How can a small helical protein grip a surface where positive charges lie among exposed hydrophobic side chains and backbone hydrogen-bonding groups? Any polar group it buries loses water and needs a new partner. That is the problem posed by this site on a winged helix-turn-helix domain-containing protein from Kingella negevensis. All structures and binding effects here are computed rather than measured, and may be mistaken.

Target sequence: MESKLSPQNQEILAILQSGKPLTVYEMHIMGINGATARIRELRDMGYNIVSNKRKHINKHGRAVTTVIYTLGA

Starting minibinder, 91 residues: SIIAEYKPLKIDAKQALAGKITSEDALDIILDGLFDIYNIIEYFIEQIEAKSPSSRSKEEKENLAQLKEAKSEIDIYIPIFERILKERFGQ

Predicted structure:
């Protein structure tokens, strides 16, 4: 039997399928708990979710990396 | 909670450091998760520390300690995984 998508997985997938990128921060603002686990679950189901990285200096002067998720072809 | 999300990632990170997880894709996924959780932990610490210490609940004080401990651990892990990916896979 195929695993059932959770409502939060469905919400993430709908956004990615619309061609929009997502960060974990944006998913948190949307009220999605465990965004990292949700991405892992979607990948386990066969969705080609691509990690894109942006390195920047945050407002505290610290070098950080933000992972930007998109749906690949 | 974010600490509960971190626990399985910490297990994966420790297994990778023990040589039990070695593929580039798996190591990339672990590092991605460490960046993600780090950024969320920073957000929660900032929210709690915006309050004066006397206005923090007992739960917020306990959460702050757990968040700071997790942050310090992730601060150690990230450069290690970056070095592994650079040295082994040319990233």
């Amino acid at each position: 039997m195929e695993s059932k998508l959770s409502p939060q997985n469905q919400e993430i997938l709908a956004i990615l399928q619309s061609g929009k990128p997502l960060t974990v921060y944006e998913m948190h603002i949307m009220g999605i708990n465990g965004a990292t686990a949700r991405i892992r679950e979607l990948r386990d189901m066969g969705y080609n979710i691509v990690s894109n990285k942006r390195k920047h200096i945050n407002k505290h002067g610290r070098a950080v990396t933000t992972v930007i998720y998109t749906l690949g072809a | 909670s974010i600490i509960a999300e971190y626990k399985p990632l910490k297990i994966d990170a420790k297994q990778a450091l023990a040589g039990k997880i070695t593929s580039e894709d798996a190591l990339d996924i672990i590092l991605d998760g460490l960046f993600d959780i780090y950024n969320i932990i920073e957000y929660f610490i900032e929210q709690i520390e915006a309050k004066s210490p006397s206005s923090r609940s007992k739960e917020e004080k306990e959460n702050l300690a757990q968040l700071k401990e997790a942050k310090s651990e992730i601060d150690i892990y990230i450069p290690i995984f970056e070095r592994i990916l650079k040295e082994r896979f040319g990233q």

Each step compares a variant with the reference, the best design up to that point. Substitutions are always in the binder.

## Step 1: positions 5 and 36

Would you expect E5→I/D36→R to destabilise the complex?

Prediction: Yes, it is likely destabilised. In helix 1, E5 rests on target G34; in helix 2, D36 meets target V24 and V67 and hydrogen-bonds to Y69. The variant cannot be placed reliably. Arginine may crowd the aspartate's spot, but either substitution could be responsible.

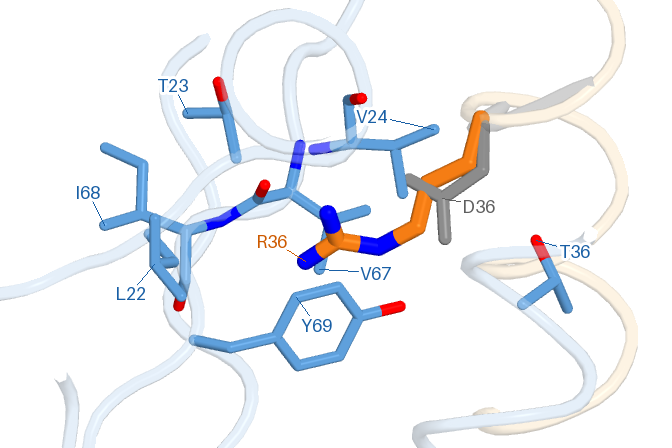
D36→R overlaid on the earlier pose, with the old side chain gray, the new one orange and target residues, including V24, V67 and Y69, blue. Each close-up shows one of several predicted models, with close polar atoms joined by dashes; only those that persist from model to model count as bonds in the text.

## Step 2: position 39

Would N39→T make a stronger or weaker binder?

Prediction: Weaker. N39, in helix 2, hydrogen-bonds to the backbone of target T65. With threonine the pose is uncertain, perhaps because its shorter, branched side chain cannot reach that backbone.

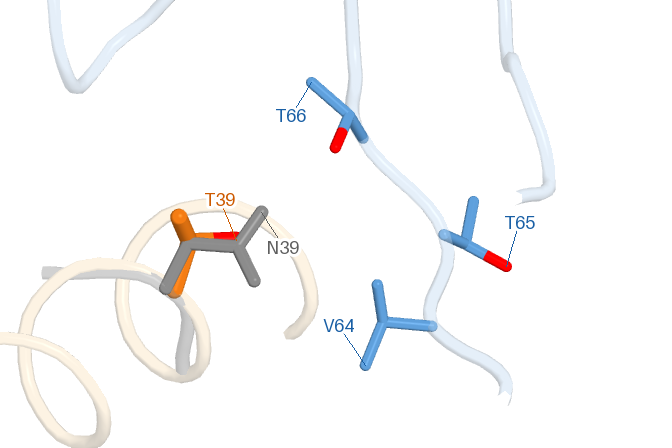
N39→T beside target V64, T65 and T66.

## Step 3: position 46

How would binding shift with E46→M?

Prediction: It would likely weaken. E46, in helix 2, forms a salt bridge with target K59. Neutral methionine cannot replace it, which may explain why no dependable pose emerges.

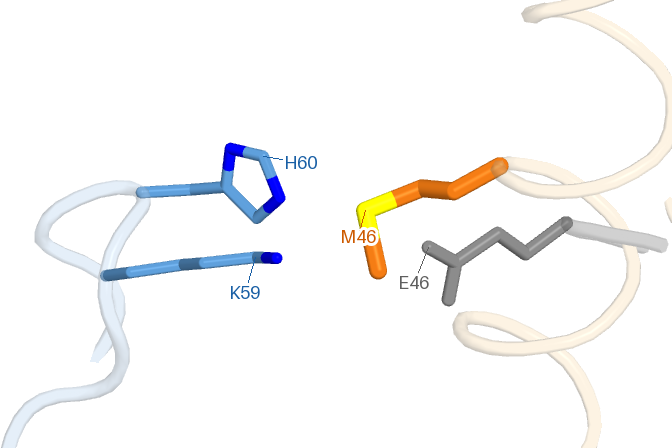
E46→M beside target K59 and H60.

## Step 4: position 12

Is D12→E an upgrade?

Prediction: Yes, and it becomes the reference. Both acids form a salt bridge from helix 1 to target R40. The contacts alone do not explain the gain, though glutamate's extra reach may ease the pairing.

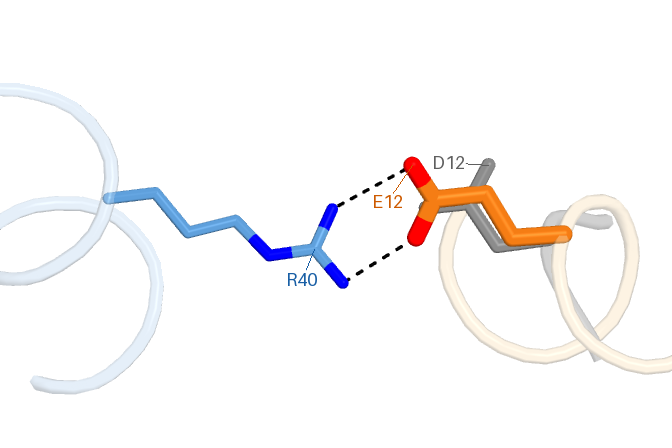
D12→E beside target R40.

## Step 5: position 38

Does Y38→Q help or hurt?

Prediction: It hurts. In the reference, Y38 of helix 2 only grazes target R62 and V64, yet glutamine leaves the pose in doubt. The ring may give more support than such light contact suggests.

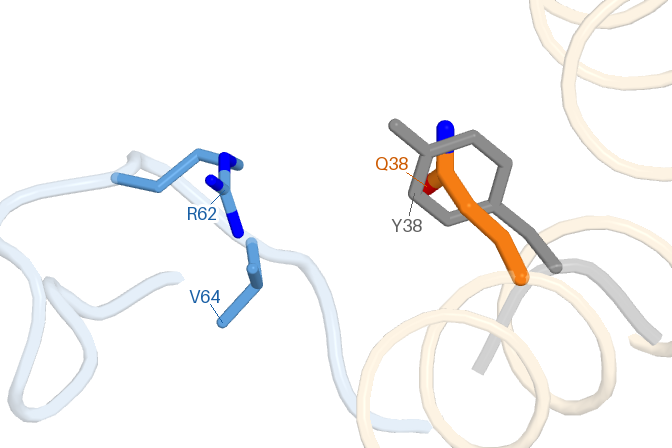
Y38→Q beside target R62 and V64.

## Step 6: positions 12 and 35

Would you expect E12→N/F35→S to destabilise the complex?

Prediction: Yes, probably severely, and no reliable pose remains. Asparagine removes the charge that pairs with target R40, while serine removes a helix 2 ring lying across target K53, T65 and V67. The two costs cannot be separated.

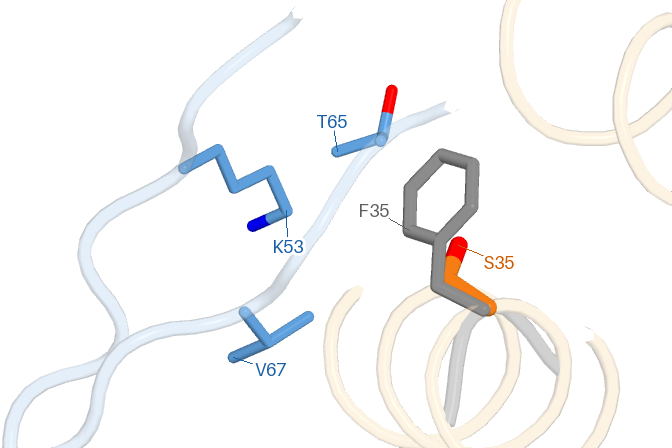
F35→S overlaid on the earlier pose, with target K53, T65 and V67.

## Step 7: position 71

Would K71→L give a stronger or weaker binder?

Prediction: Stronger, so L71 is carried forward. Neither residue holds a lasting target contact from helix 3. In the starting design K71 sits near target R62, so reduced charge repulsion is one possible explanation.

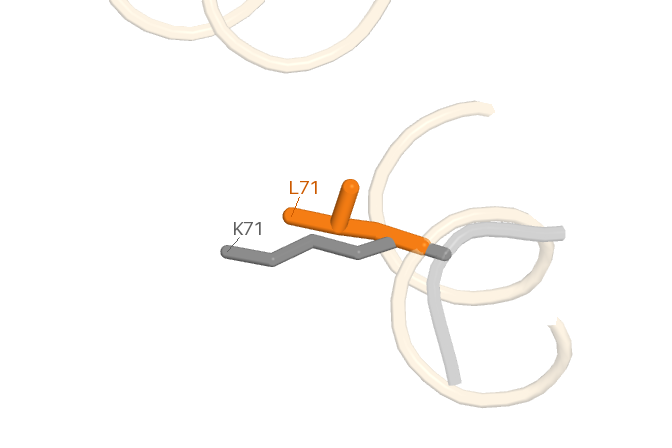
K71→L, with no target residue close enough to draw.

## Step 8: position 39

How would binding shift with N39→Q?

Prediction: It would likely weaken sharply. Glutamine keeps the amide that bonds to the target T65 backbone but holds it farther out, and the pose becomes unreliable. Since threonine also loses, this bond seems to need asparagine's particular reach.

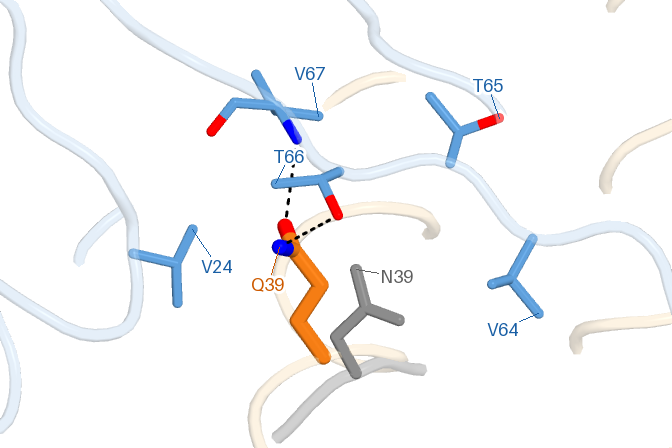
N39→Q beside target V24, T65 and V67.

## Step 9: positions 9 and 36

Is L9→F/D36→G an upgrade?

Prediction: No, a large downgrade, with no trustworthy pose. Phenylalanine adds bulk to helix 1 where L9 brushes target R40. Glycine gives up D36's contact with target V24 and hydrogen bond to Y69, and may loosen the helix. Either change could dominate.

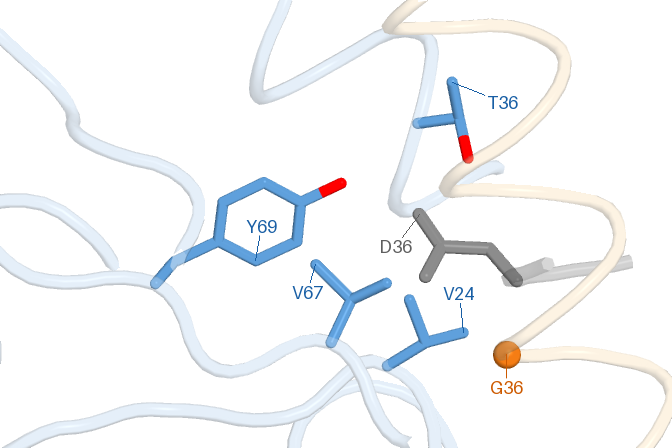
D36→G beside target V24, T36, V67 and Y69.

## Step 10: position 36

Does D36→H help or hurt?

Prediction: It hurts badly. Changing D36 alone is enough to unsettle the pose. The larger, mostly neutral ring probably cannot reproduce aspartate's fit against target V24 and its bond to Y69.

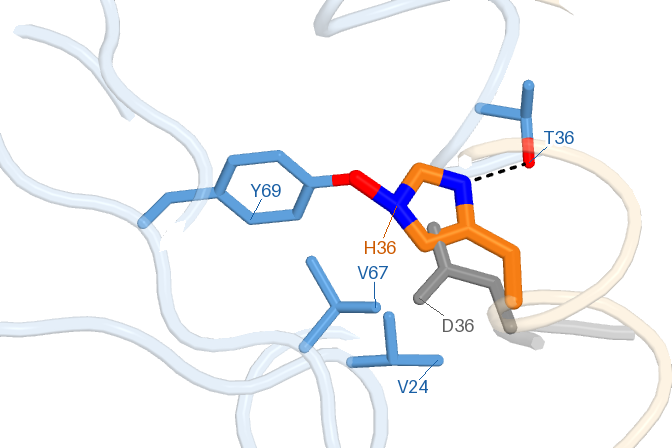
D36→H beside target V24, T36, V67 and Y69.

## Step 11: position 40

Would you expect I40→L to destabilise the complex?

Prediction: No, it is likely much more stable, and this becomes the reference. In helix 2, I40 touches target V24, Y25 and H28. Leucine keeps V24 and H28, while binder Y43 gains contact with target H28. Leucine's shape and greater liking for helices may seat this stretch better.

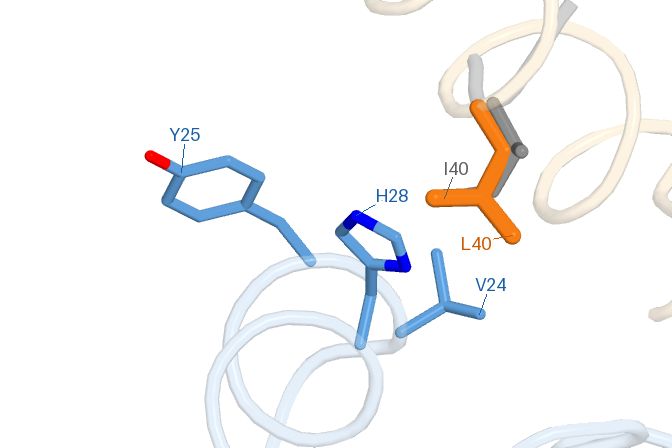
I40→L beside target V24, Y25 and H28.

## Step 12: position 40

Would L40→R make a stronger or weaker binder?

Prediction: Much weaker. Leucine lies against target V24 and H28, whereas the arginine variant has no convincing placement. A long, charged side chain probably suits this largely nonpolar patch poorly.

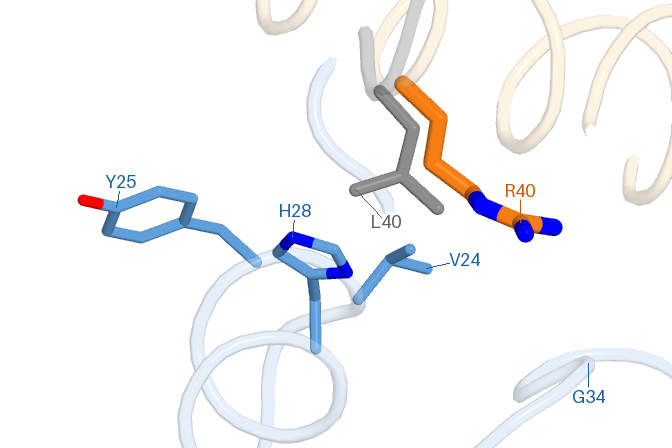
L40→R beside target V24, Y25, H28 and G34.

## Step 13: positions 5 and 30

How would binding shift with E5→H/I30→S?

Prediction: It would probably not shift, and the reference stays. H5 rests on target N33 and G34 but lacks E5's hydrogen bond to the G34 backbone. In helix 2, S30 hydrogen-bonds to target R40, which I30 only skims. Binder L40 also loses target V24, so gains and losses may cancel.

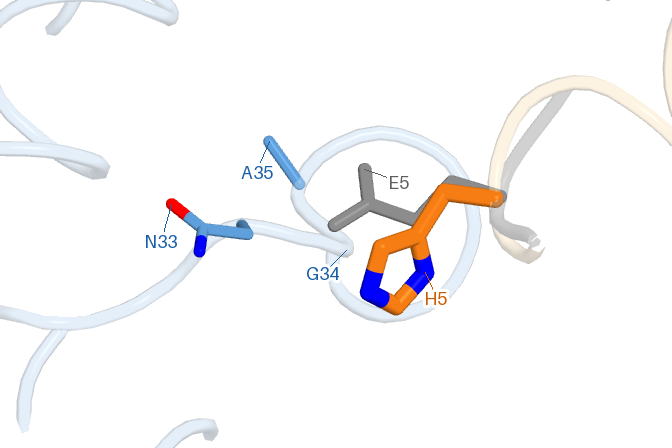
E5→H beside target N33, G34 and A35.

## Step 14: position 9

Is L9→D an upgrade?

Prediction: No, a steep downgrade. L9 scarcely reaches target R40, and although an acid might attract that arginine, the pose becomes uncertain. The contacts explain little; leucine may instead support the binder's own fold.

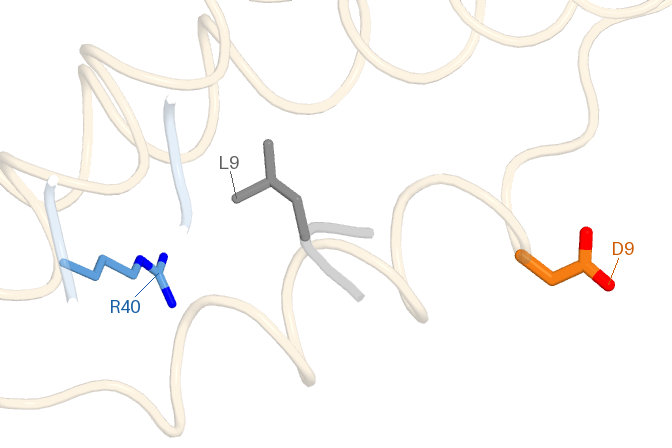
L9→D overlaid on the earlier pose, with target R40.

## Step 15: positions 33 and 42

Does G33→D/E42→L help or hurt?

Prediction: It helps, and both helix 2 substitutions join the reference. G33 hardly meets target T36, whereas D33 presses against it and forms a salt bridge with target R40. Position 42 trades a hydrogen bond to target N58 for contact with R62.

Elsewhere, binder D36 gains target T36 and binder E82 pairs with target K55. Binder E46 loses its packing against target K59, and binder D75 its bridge to target R62. This comparison alone cannot apportion the credit.

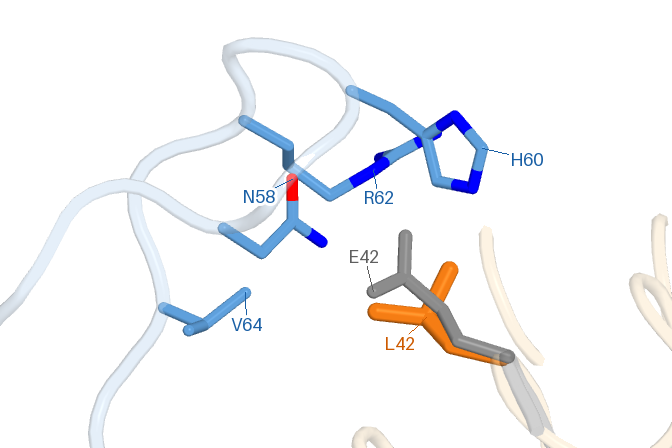
E42→L beside target N58, H60, R62 and V64.

## Step 16: position 40

Would you expect L40→R to destabilise this reference complex?

Prediction: Yes, probably greatly. Leucine's contact with target V24 disappears, and arginine finds no lasting partner. The binder shifts, and its E5 leaves target G34. New hydrogen bonds from binder D32 and D33 to target Y69 and T36, respectively, apparently cannot compensate.

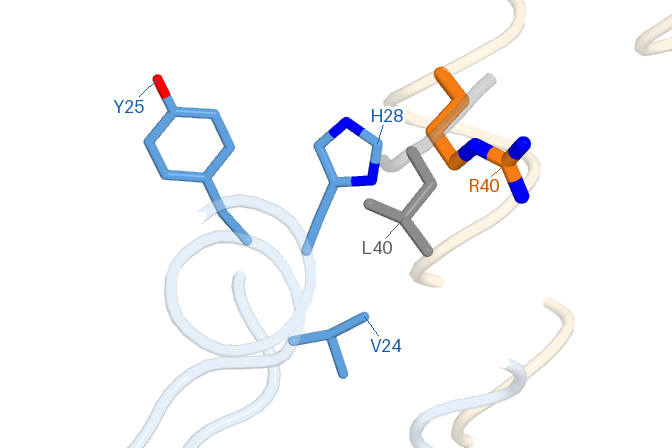
L40→R beside target V24, Y25 and H28.

## Step 17: position 36

Would D36→Y give a stronger or weaker binder?

Prediction: Far weaker. D36 nestles among target V24, T36, V67 and Y69; tyrosine reaches only target V24 and Y25, without the Y69 hydrogen bond. The pose moves, and despite new contacts elsewhere, binder E5 loses target G34 and binder D33 its bridge to target R40. The ring seems too large for this spot.

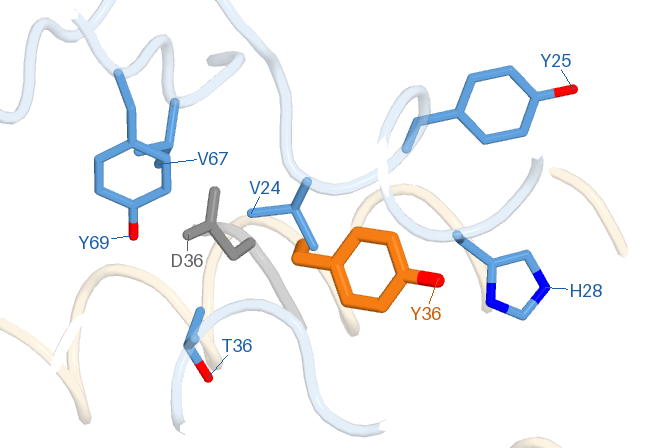
D36→Y beside target V24, Y25, T36, V67 and Y69.

## Step 18: position 42

How would binding shift with L42→E?

Prediction: Probably very little, so L42 stays. Glutamate exchanges contact with target R62 for the hydrogen bond to N58. Binder Y38 gains target V64, while binder E82 loses its bridge to target K55. Because D33 remains, this suggests that G33→D supplies most of the gain in step 15.

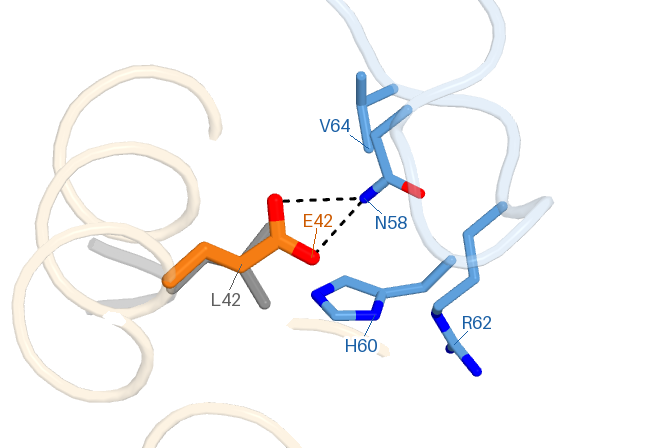
L42→E beside target N58, H60, R62 and V64.

## What does this target want?

The best design is that of step 15, carrying D12→E/G33→D/I40→L/E42→L/K71→L. It is predicted to bind far better than the start, with a confidently modelled interface.

Final sequence: SIIAEYKPLKIEAKQALAGKITSEDALDIILDDLFDIYNLILYFIEQIEAKSPSSRSKEEKENLAQLKEALSEIDIYIPIFERILKERFGQ

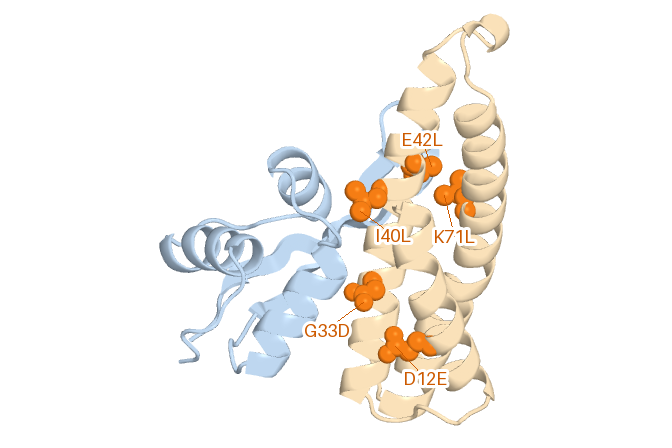
The final complex, with the target pale blue, the binder pale orange and side chains that differ from the start as orange spheres.

The predictions favor a closely fitted helix 2: a small acid, D36, for target Y69; a short amide, N39, for the target T65 backbone; and leucine at 40 against target V24. Binder aromatics surround these, with F35 over target K53, T65 and V67, Y38 on target R62, and Y43 and F44 at target H28. Of these rings, only Y38 is tested alone.

Around that centre, they favor acids facing the target's positive charges: binder E12 and D33 at target R40, and binder E46 at target K59. Binder D32 and E82 add untested bridges to target K53 and K55. Binder position 42 accepts leucine or glutamate, while 71 does better with leucine than lysine.

In the binder, the predictions argue against bulk at 36, a different reach at 39, arginine at 40 and loss of the acid at 46. They also disfavor aspartate at 9, so even against this positively charged surface, an added acid appears to help only where it fits.